Designing an antibody Fv against a Marinimicrobia protein

The target was the gamma-butyrobetaine hydroxylase-like N-terminal domain-containing protein from a Marinimicrobia bacterium.

Target sequence, whose residues carry no prefix below: MNEQQVQIKDTEIVNDYLLIQWTDETDSVISLRMMRDNCPCASCAGEKDVLGNVYKGPPLKMTAQSYQLKGLQPVGYYGLRPFWADSHTTGIYTIELLKELAAAE

Starting Fv, with heavy (H:) and light (L:) chains each numbered sequentially: VH: EVKLVESGGGLVKPGGSLKLSCAASGFTFSSSFMSWVRQTADKRLEWVASITNDDTAYYSGSVKGRFTISRDIARNILYLQMSSLRSEDTAMYYCARGSKDDGYFDHWGQGTLVTVSS VL: DVVVTQTPLSLPVSLGDQASISCRSSEVYKWPLFIRLLEWYLQKPGQSPKLLIYKTSDRAPGVPDRFSGSGSGTDFTLKISRVEAEDLGVYYCFDINVGSLKFGGGTKLEIK

Predicted complex (target, then binder):
């Protein structure tokens, strides 16, 4: 049985943390630093070539705004796209990734 | 160049089954989000199913329990197994890709026609 | 359930006219910081749909700047500043939020 499981029911920012309420009534807490430092976009996380080498874009200049959220966009059933105050918007965090980051805290 | 080619459509009786295929090329299939979208004769578009890069499947309420989306990463093929077909499933079925930088369906195939008729 | 309503259903124009298409979603989101974004697709006669606008206002590659998208919340608009023959076809909006994933009913842009 394919089980489109848990989805995001609600979110809240408290201090420097993102709180996620899931549709199964469980919760996750992720620091905004953990989220930003683990952005999955090609520029931040890099992409592999056919030989397994990882290539990243140029390092971004990080400021205090790089760790502040301006918005959160749900992306269908895939996950969540943060809009950071430094205008970085290229990372889509899947449900699985969000849970992994919350567990790593 | 991104290329998506659907196949497997045809005429089937109500209650029957049919398996659609979508051959994909020009992008890293294993890391992509893929969808099926259908268009009925009245030109309405309806999202049918999606599969993520971690193989999580999502279905519209109209097809849940009857259709199964899956993929073969080794062959770059997206599938839609349709069962318990009804007349309202008659439509052109499109394979579509999502991307990080573009929209939810940033590339579409040409479609394959499924007709469910007694 | 979310209902996505497009108006008008048919939009007859003369070449060179300005055109405007509205899309309204029935759902209201209440999260702090929630961003609702909408997409627009164009299906020309005999073709598959193609992405036109994403993130409400960003043009897909190759889309001319006479197309502009705008809106927020529940109300979104696609504008074409000067309609050309290649713009004719059916326009669809698409709501990509969780609990939606719904297309509007379509707007046929056609010559008067």
């Amino acid at each position: 049985m394919n089980e489109q499981q848990v989805q995001i029911k609600d979110t809240e920012i408290v201090n420097d943390y993102l709180l996620i309420q899931w549709t199964d009534e469980t919760d996750s807490v992720i620091s905004l630093r953990m989220m930003r430092d683990n952005c999955p976009c090609a520029s931040c996380a890099g992409e592999k070539d056919v030989l397994g080498n990882v290539y990243k874009g140029p390092p971004l200049k990080m400021t205090a705004q790089s760790y502040q959220l301006k918005g959160l966009q749900p992306v269908g059933y895939y996950g969540l796209r943060p809009f950071w105050a430094d205008s970085h918007t290229t990372g889509i965090y899947t449900i699985e990734l969000l849970k992994e980051l919350a567990a790593a805290e | 160049e991104v290329k998506l080619v659907e196949s497997g459509g045809g005429l089937v009786k109500p209650g029957g089954s049919l398996k659609l295929s979508c051959a994909a090329s020009g992008f890293t299939f294993s890391s992509s989000f893929m969808s099926w979208v259908r268009q009925t004769a009245d030109k309405r578009l309806e999202w049918v199913a999606s599969i993520t890069n971690d193989d999580t499947a999502y279905y519209s309420g109209s097809v849940k329990g009857r259709f199964t989306i899956s993929r073969d990463i080794a062959r770059n093929i997206l599938y839609l197994q349709m069962s318990s077909l009804r007349s309202e499933d008659t439509a052109m079925y499109y394979c579509a890709r999502g991307s990080k930088d573009d929209g939810y369906f940033d590339h579409w195939g040409q479609g394959t026609l499924v007709t469910v008729s007694s | 359930d979310v209902v996505v309503t497009q108006t008008p259903l048919s939009l007859p124009v003369s070449l060179g006219d300005q055109a405007s298409i509205s899309c309204r979603s029935s759902e209201v989101y209440k999260w702090p910081l929630f961003i609702r974004l909408l997409e627009w697709y164009l299906q020309k006669p005999g073709q598959s749909p193609k992405l036109l606008i994403y993130k409400t206002s960003d043009r897909a590659p190759g889309v001319p700047d006479r197309f502009s998208g705008s809106g927020s919340g529940t109300d979104f608009t696609l504008k074409i500043s000067r309609v050309e023959a290649e713009d004719l076809g059916v326009y669809y909006c698409f709501d990509i939020n969780v609990g939606s994933l719904k297309f509007g009913g379509g707007t046929k842009l056609e010559i008067k």

All structures and binding outcomes here were computed rather than measured.

1. The first design made H:K100E in CDR-H3, reversing the charge of a lysine that only grazed the target's Pro40, Cys41, Ala42 and Ile92. This form of the binder was predicted to grip the target less tightly, so the starting Fv remained the working design. The variant could not be placed reliably, which left no contacts to explain the loss.

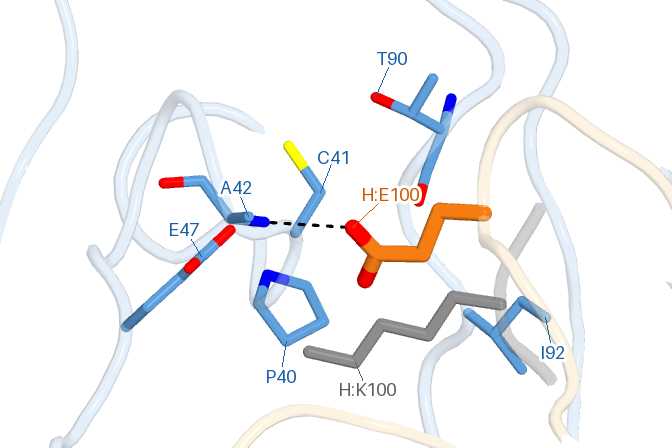
H:K100E near Pro40, Cys41, Ala42 and Ile92, with the old side chain gray, the new one orange and target residues blue. Here and below, any dashes link polar atoms that lie close in one sampled model; a bond that most other predictions lack is treated as absent in the text.

2. L:L37V shortened a CDR-L1 leucine that rested against the target's Gln73 and Phe83. The change increased predicted affinity and entered the working design. L:Val37 touched only Gln73, while H:Ser50 gained a hydrogen bond to Tyr78 and H:Tyr58 met Gln5. The smaller side chain may have let the whole Fv settle differently against the target.

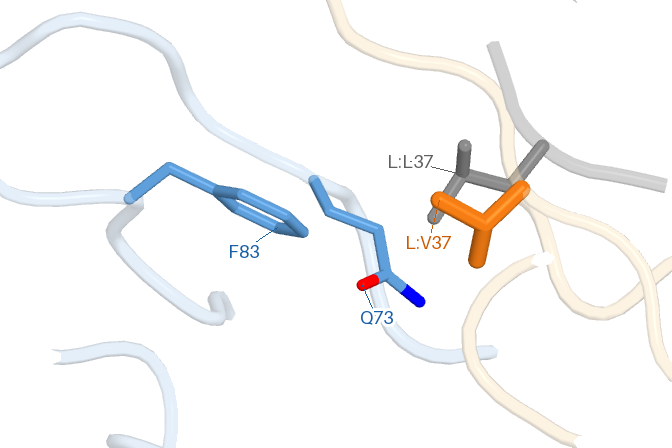
L:L37V beside the target's Gln73 and Phe83.

3. H:F33Y and L:V37Y introduced two tyrosines together. H:Phe33, in CDR-H1, had lain against the target's Tyr78, Ile92 and Thr94, and L:Val37 against Gln73. With both mutations made, predicted binding went down sharply, and the pair was dropped. No dependable bound structure emerged. Crowding was plausible, since both side chains grew at sites already in contact, but neither could be singled out.

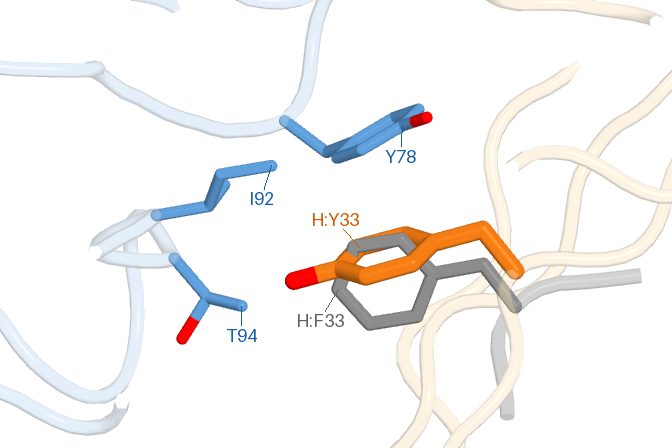
H:F33Y among the target's Tyr78, Ile92 and Thr94.

4. H:F33Q and H:Y104D exchanged two aromatic rings for smaller polar groups. H:Phe33 had contacted Tyr78, Ile92 and Thr94, while H:Tyr104 in CDR-H3 touched Val75 and Tyr78. Following these mutations, the complex showed greatly impaired binding in the prediction, and neither was kept. The new contacts were uncertain. Stripping two rings from around Tyr78 probably cost hydrophobic packing, though their separate shares remained unknown.

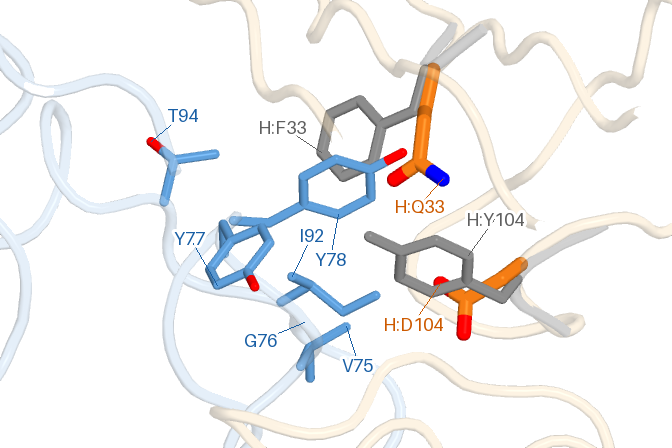
H:F33Q and H:Y104D laid onto the earlier design's pose, near the target's Val75, Tyr78, Ile92 and Thr94.

5. L:I96Q altered a CDR-L3 residue whose backbone hydrogen-bonded to that of the target's Gly76. The glutamine form was predicted to hold the target more tightly and became the working design. The backbone bond survived. Elsewhere, H:Thr56 gained packing and a hydrogen bond with Glu96, and H:Asp101 met Cys41, while H:Ser50 let go of Tyr78 and H:Tyr58 lost its bond to the Tyr77 backbone. These distant exchanges offered no simple explanation for the gain.

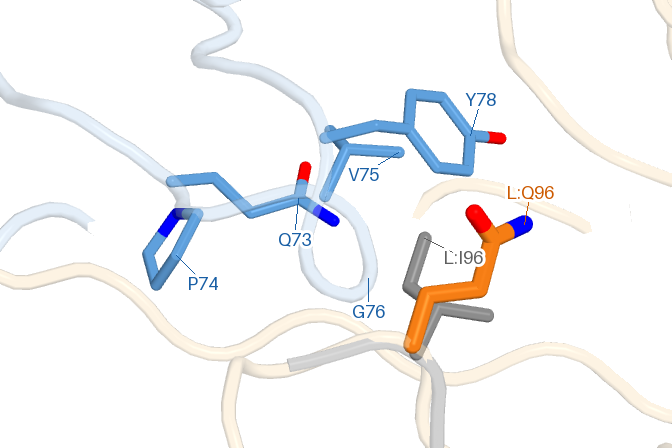
L:I96Q alongside the target's Gln73, Pro74, Val75 and Gly76.

6. H:T52I in CDR-H2 came with L:N97T in CDR-L3. H:Thr52 had leaned on the target's Tyr78, and L:Asn97 had only brushed Pro74 and Gly76. Together the changes raised computed affinity, and both were carried forward. H:Ile52 stayed on Tyr78, while L:Thr97 hydrogen-bonded to Gln73 and sat against Pro74. The light chain also gained packing with Pro74, Val75 and Phe83, as heavy-chain hydrogen bonds to Thr94 and Glu96 disappeared. A greasier neighbor for Tyr78, a better seated CDR-L3, or both could have been responsible.

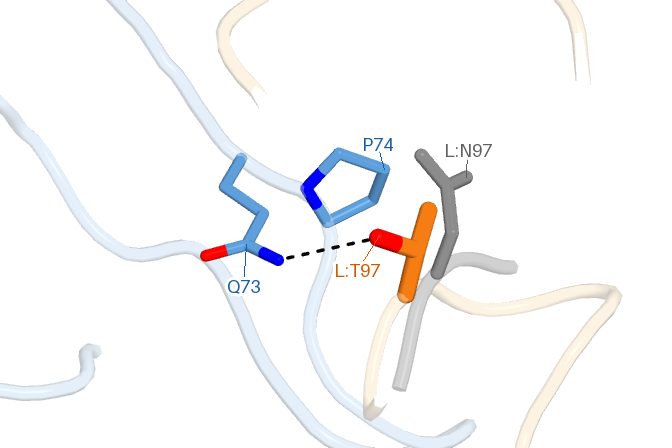
L:N97T with the target's Gln73 and Pro74.

7. H:D101N neutralized a CDR-H3 aspartate that touched the target's Cys41 and Thr90, hydrogen-bonded to the Ala42 backbone and paired its own backbone with Gly91. With this mutation, modelled binding went down, so the aspartate stayed. H:Asn101 retained both hydrogen bonds and the Cys41 contact, but packed against Ala42 instead of Thr90. A charged carboxylate generally accepts a backbone NH more strongly than a neutral amide does, which may explain why such similar contacts fared differently.

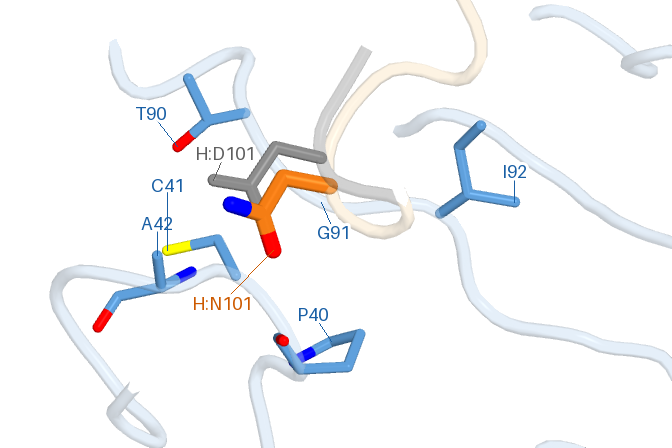
H:D101N near the target's Cys41, Ala42, Thr90 and Gly91.

8. H:F33M put a flexible side chain in place of the CDR-H1 ring, which at this stage rested on the target's Tyr78. Afterward, the complex showed essentially unchanged predicted binding, and the working design kept phenylalanine. H:Met33 also lay against Tyr78, and H:Lys100 picked up a hydrogen bond to the Gly46 backbone. Nonpolar bulk of about this size seemed sufficient, with or without a ring.

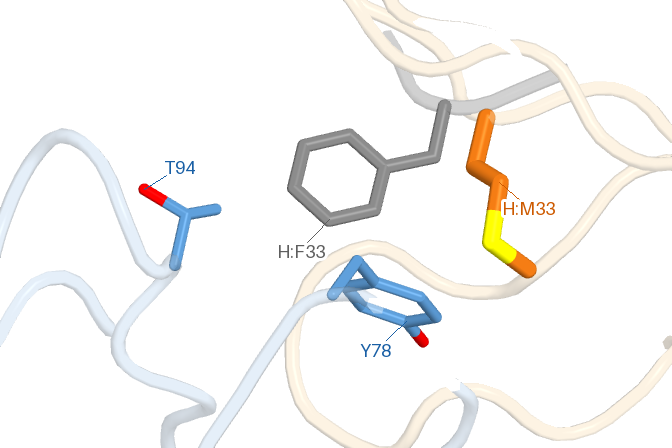
H:F33M beside the target's Tyr78 and Thr94.

9. H:S99R placed a long, positive side chain at a CDR-H3 position with no lasting target contact. This form was predicted to grip far less tightly and was discarded. The arginine found no steady partner either. Although H:Tyr104 gained contact with Tyr78, H:Asp101 lost its backbone bond to Gly91, L:Tyr29 left Pro74 and L:Gln96 left Val75. The added bulk or charge may have distorted CDR-H3 and disturbed the neighboring loops.

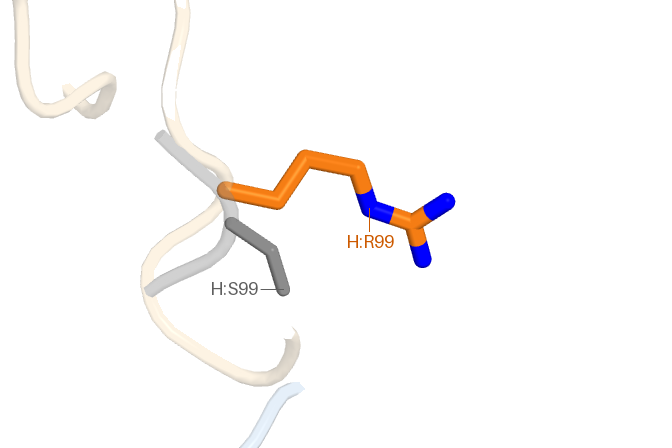
H:S99R, with no target residue close enough to be drawn.

10. H:D54R reversed the charge of a CDR-H2 aspartate that sat near the target's likewise negative Glu96. The change did not appreciably alter predicted affinity and was not adopted. H:Arg54 scarcely reached Glu96, and L:Leu33 lost its contact with Gly71. No salt bridge formed, perhaps because these charges were too exposed to water to matter much.

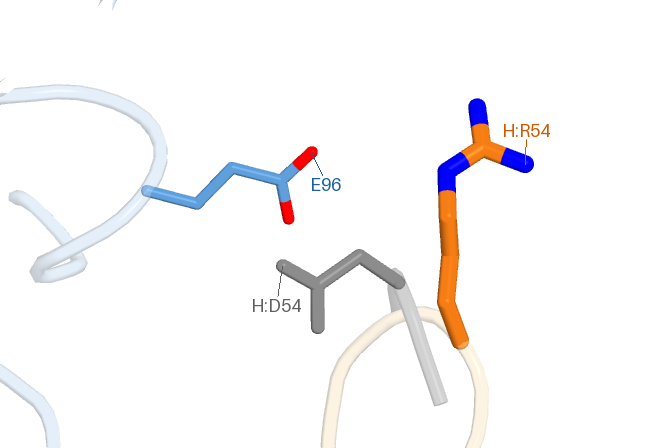
H:D54R and the target's Glu96.

11. L:Y29W enlarged a CDR-L1 aromatic that lay against the target's Pro74. With tryptophan there, computed binding stayed about level, and tyrosine was retained. L:Trp29 covered the same proline, while L:Leu33 again slipped off Gly71. Aromatic faces pair well with proline rings, and the smaller one apparently already supplied what this spot could use.

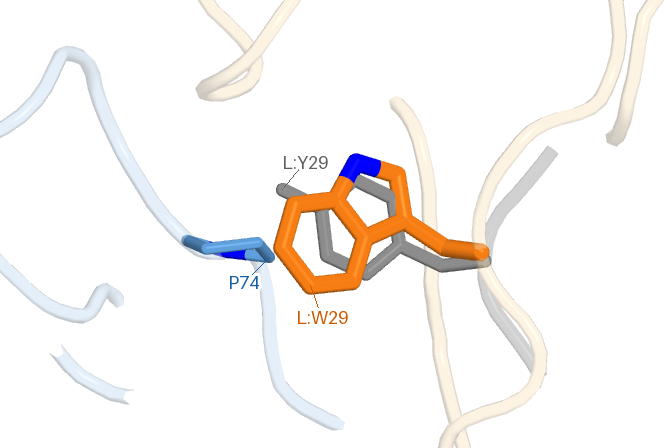
L:Y29W next to the target's Pro74.

12. L:G99D added an acidic side chain to a CDR-L3 glycine that just skimmed the target's Tyr77. Following the mutation, the modelled complex bound about as well as before, and the working design stood. L:Asp99 had no consistent target contact. Elsewhere, L:Lys55 came against Arg81, adding packing but bringing two positive charges together. The aspartate probably faced solvent, where it had little effect.

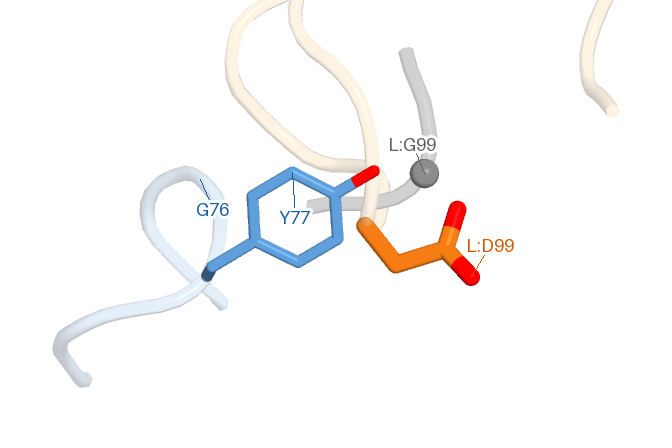
L:G99D near the target's Gly76 and Tyr77.

13. L:L33S was paired with L:G99T. In CDR-L1, L:Leu33 had touched the target's Ile13 and Gly71 and shared a backbone hydrogen bond with Leu72, while L:Gly99 lay at the edge of Tyr77. The double mutant was predicted to hold less tightly and was set aside. L:Ser33 kept Ile13 and the Leu72 bond but lost Gly71. L:Thr99 gained packing and a hydrogen bond with Tyr77, and among other shifts, L:Val98 lost its backbone bond to Pro74. Either the missing leucine bulk or a reshaped CDR-L3 could have caused the decline.

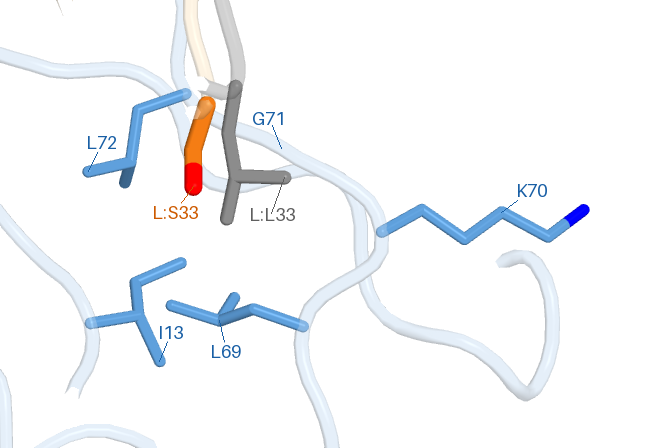
L:L33S with the target's Ile13, Gly71 and Leu72.

14. H:G98I in CDR-H3 and L:K30N in CDR-L1 changed two residues that had no stable contact with the target. The pair increased predicted affinity, and both joined the working design. H:Ile98 now reached Tyr78, whereas L:Asn30 remained without a partner, and L:Val98 lost contact with Gly76. Filling space beside Tyr78 with a hydrophobic group was a plausible reason, although neither mutation was tested alone.

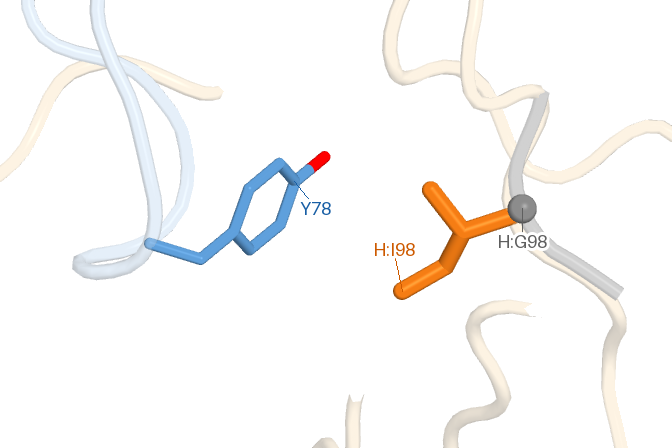
H:G98I beside the target's Tyr78.

15. L:F34Y and L:V98P both changed neighbors of the target's Pro74. L:Phe34 had rested on it, while L:Val98 bonded to its backbone and touched Pro74, Val75 and Tyr77. With both made, expected binding stayed roughly put, and neither was retained. L:Tyr34 kept its contact. L:Pro98 still touched Pro74 and Tyr77 but, lacking an amide hydrogen, gave up the bond. Light-chain hydrogen bonds to Gln73 and Arg81 also vanished, and new packing against those same residues may have compensated.

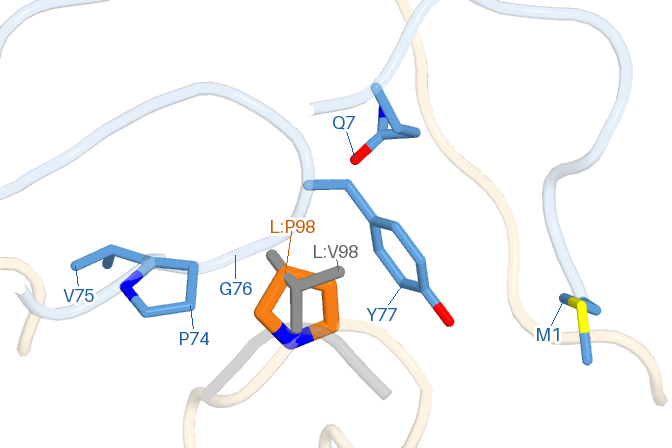
L:V98P alongside the target's Pro74, Val75, Gly76 and Tyr77.

16. H:G103A added a methyl group to a CDR-H3 glycine in glancing contact with the target's Tyr78, Arg81 and Ile92. The resulting complex showed much the same predicted binding, so glycine stayed. H:Ala103 nestled against Val75 and Ile92, while L:Phe34 met Gln73 and L:Val37 met Arg81. The methyl apparently fitted, but the contacts did not explain why extra packing brought no benefit.

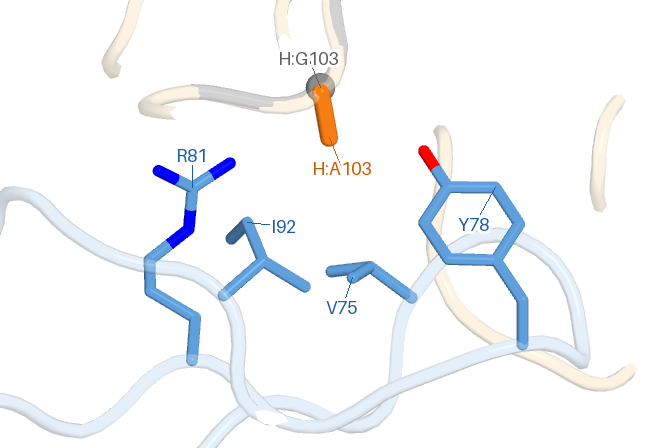
H:G103A among the target's Val75, Tyr78, Arg81 and Ile92.

The best design overall carried H:T52I, H:G98I, L:K30N, L:L37V, L:I96Q and L:N97T. It was predicted to bind far better than the starting Fv, with a confidently modelled interface.

Final sequence: VH: EVKLVESGGGLVKPGGSLKLSCAASGFTFSSSFMSWVRQTADKRLEWVASIINDDTAYYSGSVKGRFTISRDIARNILYLQMSSLRSEDTAMYYCARISKDDGYFDHWGQGTLVTVSS VL: DVVVTQTPLSLPVSLGDQASISCRSSEVYNWPLFIRVLEWYLQKPGQSPKLLIYKTSDRAPGVPDRFSGSGSGTDFTLKISRVEAEDLGVYYCFDQTVGSLKFGGGTKLEIK

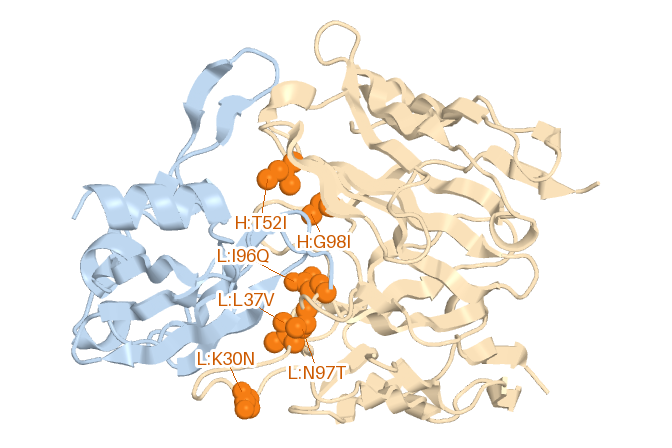
The whole final complex, with the target pale blue, the binder pale orange and side chains that differ from the start as orange spheres.

The predictions favored a binder that followed the target from Gly71 to Tyr78 and surrounded Tyr78 with hydrophobic side chains. H:Phe33, H:Ile52, H:Tyr58 and H:Ile98 formed that enclosure, with methionine an acceptable substitute at H:33. H:Trp47 and L:Leu101 covered the adjacent Tyr77. Around Pro74 sat the aromatics L:Tyr29, L:Trp31 and L:Phe34, with the tryptophan also reaching Ile8, Asp10, Thr11 and Leu80.

Backbone hydrogen bonds aligned the light chain along this stretch, from L:Leu33 and L:Ile35 to Leu72, and from L:Gln96 to Gly76. The predictions preferred a compact valine over leucine at L:37, glutamine over isoleucine at L:96, and aspartate over asparagine at H:101, beside the Ala42 backbone. L:Thr97, bonded to Gln73, was favored as part of a pair.

They argued against arginine at H:99 and glutamate at H:100, even though the original residues there hardly met the target. Also disfavored, though only tested in pairs, were tyrosines at H:33 and L:37, small polar replacements for the rings at H:33 and H:104, and serine at L:33 with threonine at L:99. Reversing the charge near Glu96 or enlarging an aromatic already on Pro74 offered no predicted gain.